Student: The target is large subunit ribosomal protein L7/L12 from Nannocystis.

Target sequence: MAVAREDVIAYLGRLGPAELQELILELEDLWGMEPVYAGPVHVTMGAPLYDPNERMGIPEFDVVLLSPGPRRVQVMKTIREAVPLGLAEVMVLVDQTPSVVARGLVQYEAQALRVALEALGAKVEIR

Starting minibinder: MSRRRRERRERASPPEARVFEMLDAAIAEMEAQGEPGLEVTTESGMRFEREDLIDLLDLIDEDDDISDADARFVYAELKSARAALRRRR

Tutor: All structures and binding effects here are model predictions, so experiments might show something different.

Student: The first variant puts methionine in place of binder Asp70 and leucine in place of Val74. Both original residues rest against target Leu87, and the aspartate also touches target Gly86 and hydrogen-bonds to the Leu87 backbone. Which is predicted to bind more tightly, this variant or the start?

Tutor: The start. The variant has no reliable binding pose, so its contacts are unknown. Methionine probably cannot maintain the hydrogen bond, though either replacement could be responsible.

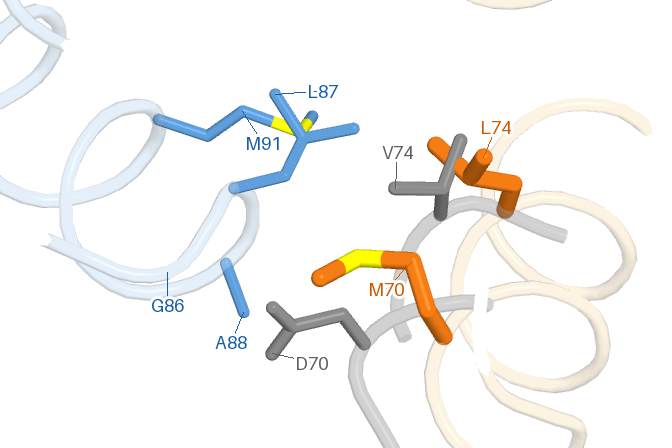
Methionine at 70 and leucine at 74, overlaid on the earlier pose near target Gly86, Leu87, Ala88 and Met91, with old side chains gray, new ones orange and target residues blue. In every panel, a dashed line is a polar contact in that particular model; the discussion ignores those that don't recur across predictions.

Student: Next come tyrosine in place of binder Arg47, which makes a backbone hydrogen bond to the similarly charged target Arg72, and lysine in place of Val74, beside target Leu87. Is that bad news for binding?

Tutor: Yes, predicted binding suffers greatly, and no dependable pose emerges. Putting a charge against a nonpolar leucine may be costly, but the tyrosine could contribute too.

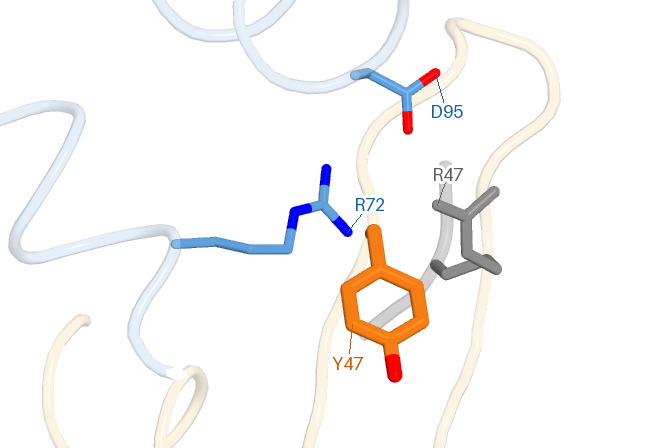
Tyrosine in place of Arg47, overlaid on the earlier pose near target Arg72 and Asp95.

Student: Take isoleucine in place of binder Leu59, which lies against target Val73 and Lys77, with methionine again in place of Asp70, by target Leu87. Does that strengthen or weaken the complex?

Tutor: It weakens the modelled complex and leaves the binder's placement uncertain. Methionine at 70 is again a suspect, although isoleucine's branching near the backbone may also fit this helix less well.

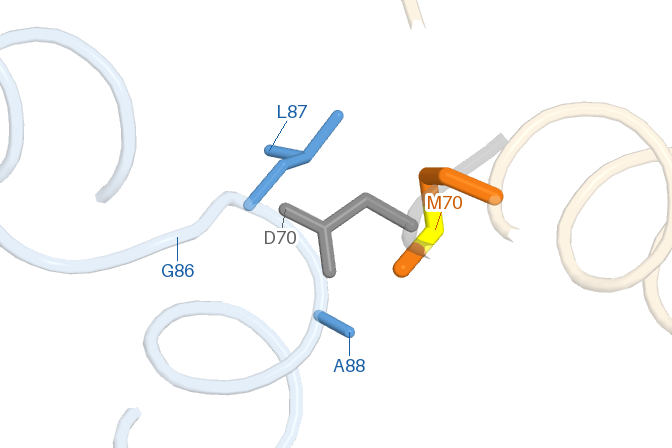
Methionine in place of Asp70, overlaid on the earlier pose near target Gly86, Leu87 and Ala88.

Student: What is predicted for target engagement with leucine in place of Ile66, a binder loop residue touching target Leu87?

Tutor: Probably no change. Leucine touches the same residue, suggesting that either nonpolar shape serves. The start remains the best design so far.

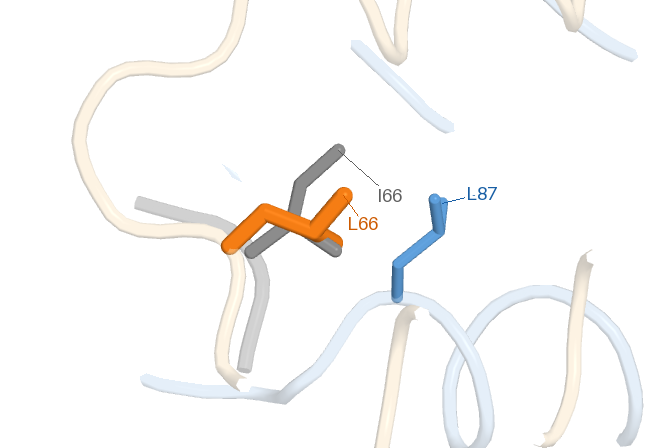
Leucine in place of Ile66, beside target Leu87.

Student: Now tyrosine goes in place of binder Asp52, which grazes target Arg72 and Val73, and isoleucine in place of Leu56, which contacts target Val73 and Met91. Which binds more tightly, variant or start?

Tutor: The variant, by a large predicted margin, so both replacements carry forward. Tyr52 lies against target Arg72, Val73 and Met76, and Ile56 meets target Val73 and Met76. The broad ring plausibly covers surface that aspartate leaves exposed, though the pair shares the credit.

Elsewhere, binder Arg47 gains a backbone hydrogen bond to target Asp95, and binder Asp70 bonds to the backbone of target Ala88. Binder Phe73 trades target Met91 for Val92, while binder Val74 leaves target Leu87.

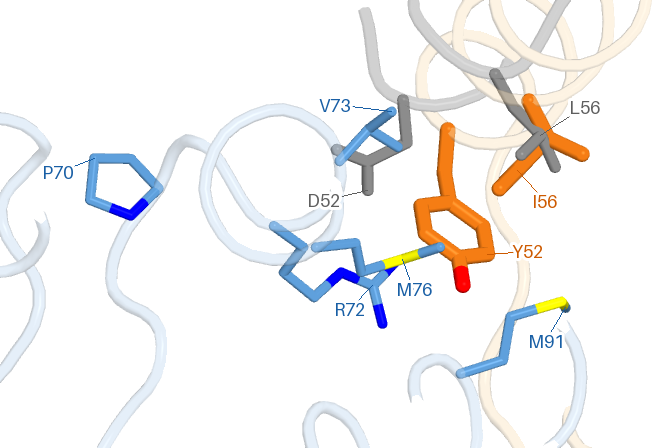
Tyrosine at 52 and isoleucine at 56, with target Pro70, Arg72, Val73, Met76 and Met91.

Student: Does binding suffer with tyrosine in place of binder Ser44, which skims target Gln96, and isoleucine in place of Phe73, which covers target Ala88 and Val92?

Tutor: Yes, severely, in the prediction. Tyr44 still only skims, and Ile73 keeps target Ala88 but loses Val92. Binder Val74 reaches target Ala88, but binder Asp70 loses its hydrogen bond there and its packing against target Leu87. Removing the ring may unsettle this helix's seating, although that replacement is not isolated.

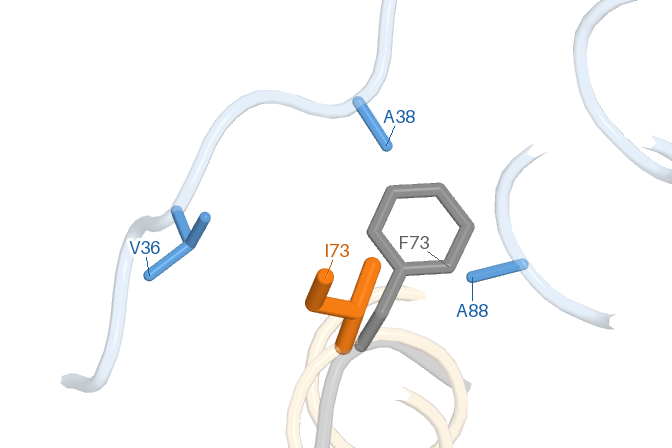
Isoleucine in place of Phe73, with the old binder overlaid on the new pose near target Val36, Ala38 and Ala88.

Student: Consider aspartate in place of binder Tyr52, which covers target Arg72, Val73 and Met76, plus glutamate in place of Asp61, which has no lasting target contact. Is the complex stronger or weaker?

Tutor: Weaker, as modelled. Asp52 touches target Arg72 and forms a salt bridge with it, and binder Val74 regains target Leu87. That apparently cannot repay the ring's lost coverage of Val73 and Met76, though position 61 may matter too.

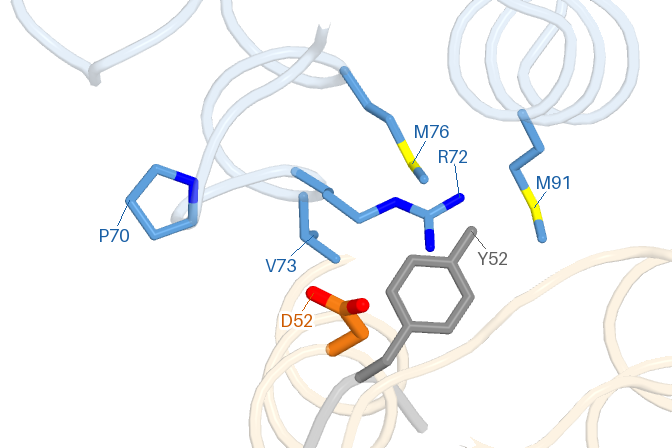
Aspartate in place of Tyr52, with target Pro70, Arg72, Val73, Met76 and Met91.

Student: What should I expect from tyrosine in place of binder Met46, which contacts target Met91, Val92 and Asp95, and glutamate in place of Asp70, which bonds to the target backbone at Leu87 and Ala88?

Tutor: Probably much weaker engagement, with no trustworthy pose predicted. A rigid ring may not fit where flexible methionine does, and glutamate may be too long for the hydrogen bonds despite keeping the charge.

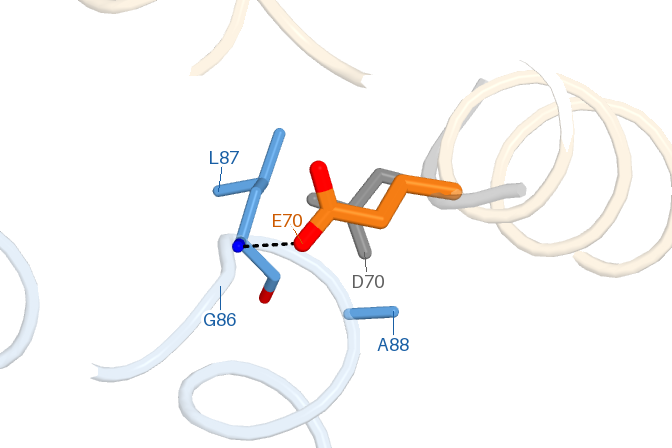
Glutamate in place of Asp70, near target Gly86, Leu87 and Ala88.

Student: Next are asparagine in place of binder Asp55 and glutamate in place of Ile56. Both originals touch target Val73, and the isoleucine also meets target Met76. How does this compare with the best design so far?

Tutor: It is predicted to bind far less tightly. Asn55 loses steady contact and Glu56 keeps only target Val73, although binder Phe73 and Val74 regain target Met91 and Leu87, respectively. A carboxylate on a nonpolar patch is a likely cost, since it gives up water without gaining a partner.

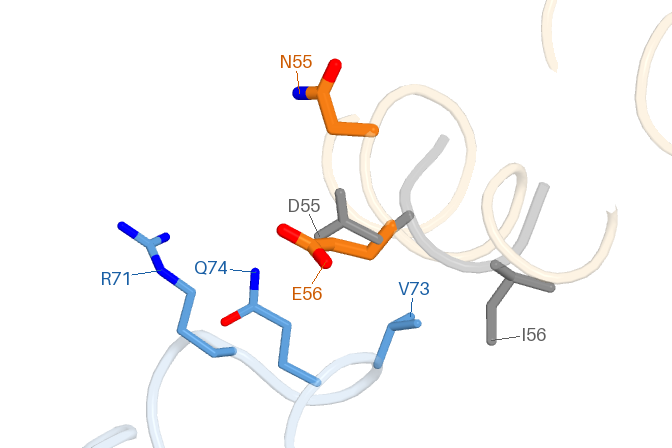
Asparagine at 55 and glutamate at 56, with the old binder overlaid on the new pose near target Arg71, Val73 and Gln74.

Student: Is it bad news to put asparagine in place of binder Gly45, which brushes target Asp95, and valine in place of Asp70, the partner of the target's Leu87 and Ala88 backbone?

Tutor: Yes, computed binding drops sharply, and the pose is unresolved. Valine's side chain cannot hydrogen-bond, which may explain it, but asparagine might also crowd the glycine's place.

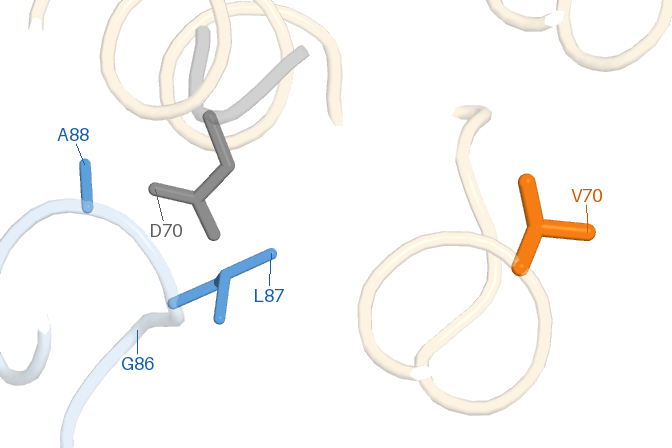
Valine in place of Asp70, overlaid on the earlier pose near target Gly86, Leu87 and Ala88.

Student: Does histidine in place of Phe48, a binder strand residue resting on target Met91, strengthen or weaken the complex?

Tutor: It weakens the predicted complex. His48 holds no steady contact, binder Tyr52 loses target Met76, and binder Arg47 sits near the positive target Arg72. The smaller, more polar ring seems a poorer partner for methionine.

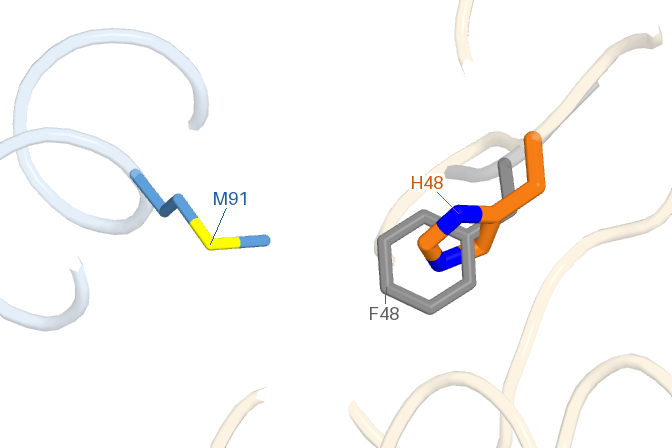
Histidine in place of Phe48, beside target Met91.

Student: What follows from glutamate in place of binder Asp65, which just reaches target Arg80, and methionine in place of Phe73, over target Ala88 and Val92?

Tutor: Weaker engagement is expected. Glu65 finds no lasting partner, Met73 retains only target Ala88, and binder Asp70 loses its hydrogen bond to that alanine. This echoes the isoleucine variant, suggesting that the ring's shape matters beyond being nonpolar, though both variants carry another replacement.

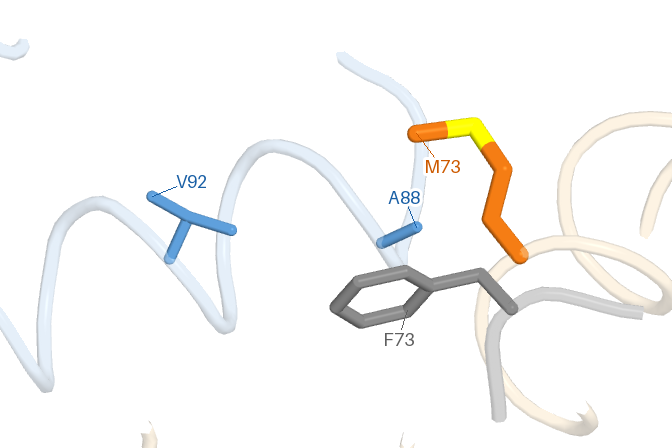
Methionine in place of Phe73, with target Ala88 and Val92.

Student: Now asparagine alone goes in place of binder Asp70, which nestles against target Gly86 and Leu87 and bonds to the Leu87 and Ala88 backbone. Which design binds more tightly?

Tutor: The best design so far, by a wide predicted margin. Asn70 merely touches target Ala88, without the hydrogen bonds. Backbone NH groups are exposed at the start of a helix, as here on the target, and probably favor a charged carboxylate over a similarly sized neutral amide.

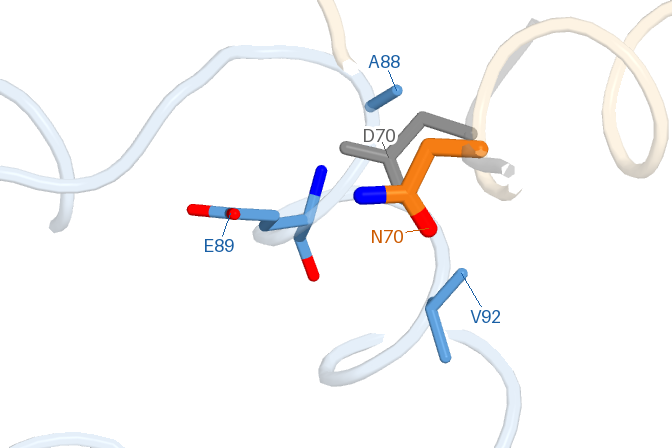
Asparagine in place of Asp70, with the old binder overlaid on the new pose near target Ala88, Glu89 and Val92.

Student: Binder Arg47 currently makes a backbone hydrogen bond to target Asp95. Does glutamate in place of Arg47 hurt?

Tutor: No, it is predicted to be neutral, and arginine stays. Glu47 makes backbone hydrogen bonds to target Arg72 and Asp95. Such bonds need no particular side chain, which may explain why reversing the charge is tolerated.

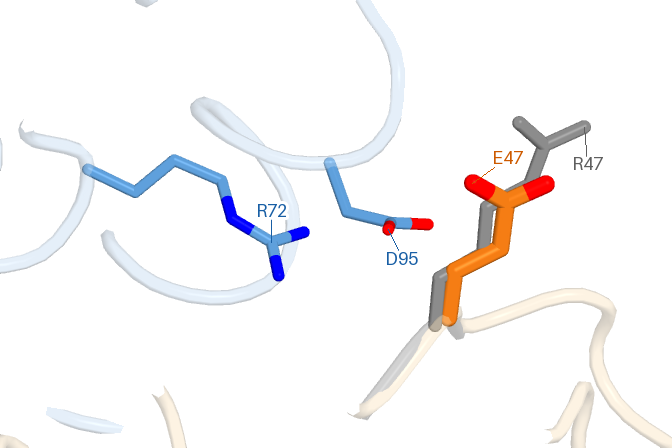
Glutamate in place of Arg47, with target Arg72 and Asp95.

Student: Take lysine in place of binder Asp55, against target Val73, and tyrosine in place of Asp70, at the target's Leu87 and Ala88 backbone. Stronger or weaker?

Tutor: Far weaker in the prediction, with no convincing pose. Tyrosine is presumably too bulky for the aspartate's niche, and lysine may be unwelcome near target Arg72 and Lys77. Their effects cannot be separated.

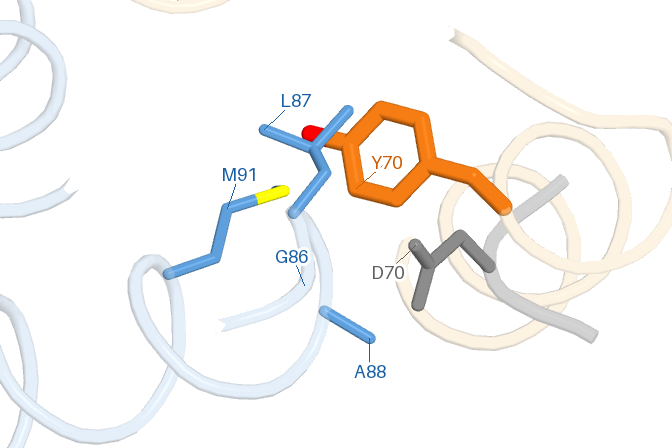
Tyrosine in place of Asp70, overlaid on the earlier pose near target Gly86, Leu87, Ala88 and Met91.

Student: What is the consequence of leucine in place of Asp61, a binder helix residue without steady target contact?

Tutor: Engagement is predicted to be stronger, making this the best design so far. Leu61 also lacks steady contact, so the contacts do not explain the gain. Leucine might stabilize the helix, as it generally favors helices more than aspartate does.

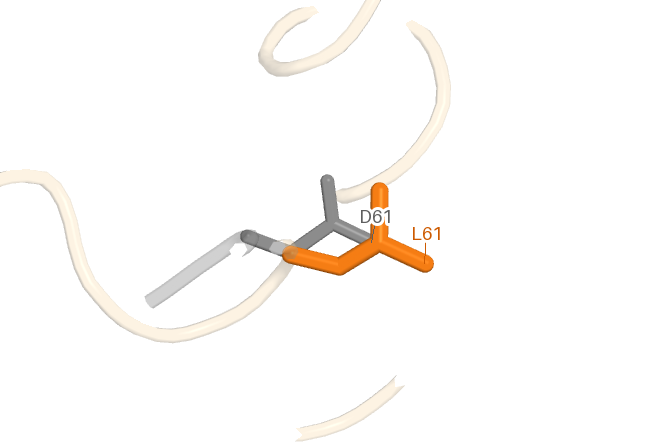
Leucine in place of Asp61, with no target residue close enough to draw.

Student: On that design, leucine goes in place of binder Ile56, now only grazing target Val73 and Met91, and asparagine in place of Asp65, which brushes target Arg80. Which binds more tightly?

Tutor: The variant is predicted to, and both replacements carry forward. Leu56 settles against target Met91, Asn65 still only brushes Arg80, and binder Glu62 gains a salt bridge with target Lys77, although binder Arg47 nears the like-charged target Arg72. Leucine may fit better, which would point to Tyr52 as the source of the earlier paired gain, but neither is isolated.

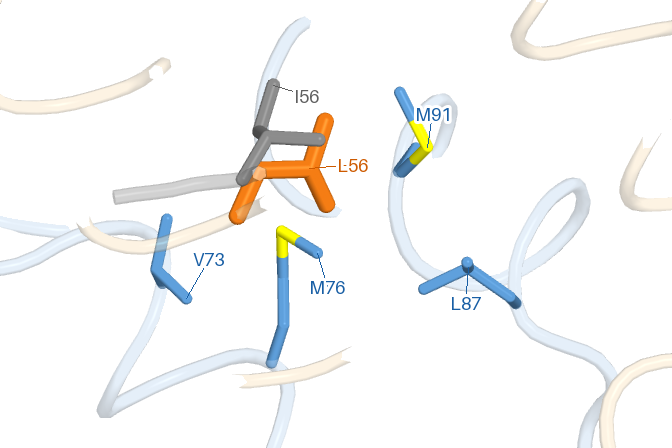
Leucine in place of Ile56, with target Val73, Met76, Leu87 and Met91.

Student: Binder Arg47 now has backbone hydrogen bonds to target Arg72 and Asp95, plus a salt bridge with the latter, while binder Glu49 skims Arg72. Are lysine in place of Arg47 and phenylalanine in place of Glu49 bad news?

Tutor: Yes, predicted binding suffers greatly, and there is no reliable pose to explain why. Since position 47 tolerates glutamate in an earlier design, suspicion leans toward the phenylalanine, which removes a negative charge near target Arg72.

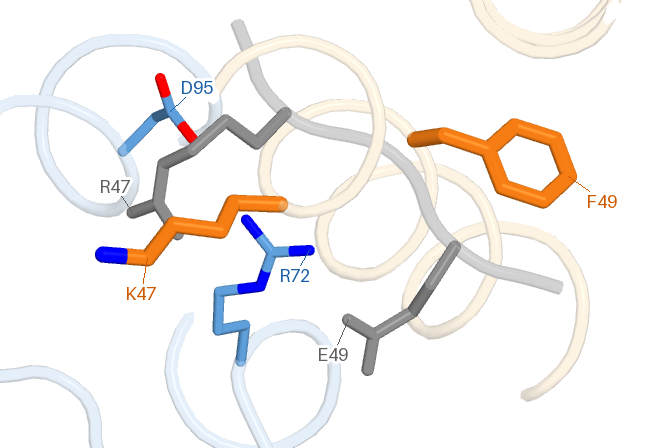
Lysine at 47 and phenylalanine at 49, overlaid on the earlier pose near target Arg72 and Asp95.

Student: Which design is best overall?

Tutor: The one differing from the start by Tyr52, Leu61 and Asn65, with Leu56 restored. It is predicted to bind far better than the start, through a confidently modelled interface.

Final sequence: MSRRRRERRERASPPEARVFEMLDAAIAEMEAQGEPGLEVTTESGMRFEREYLIDLLDLILEDDNISDADARFVYAELKSARAALRRRR

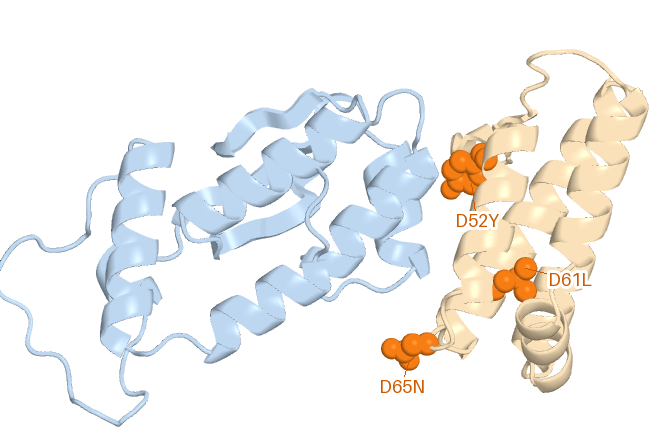
The final complex, with the target pale blue, the binder pale orange and side chains differing from the start as orange spheres.

Student: So what does this target want from a binder?

Tutor: The predictions favor aspartate at binder position 70, facing the target backbone at Leu87 and Ala88. Every variant replacing it fares worse, even with asparagine alone.

They also favor broad nonpolar coverage. Binder Met46, Phe48, Leu56, Phe73 and Val74 surround target Met91, binder Tyr52 and Leu59 cover target Val73, and binder Ile60 and Ile66 meet target Leu87. Large aromatic rings appear preferable at 48, 52 and 73, while 66 also accepts leucine. Acidic binder Glu62 and Asp63 pair with target Lys77 and Arg80, position 47 supplies backbone hydrogen bonds, and leucine at 61 helps without steady contact.

The predictions discourage histidine at 48 and, less certainly because those replacements come in pairs, charges at 56 or 74 and the loss of the rings at 52 or 73.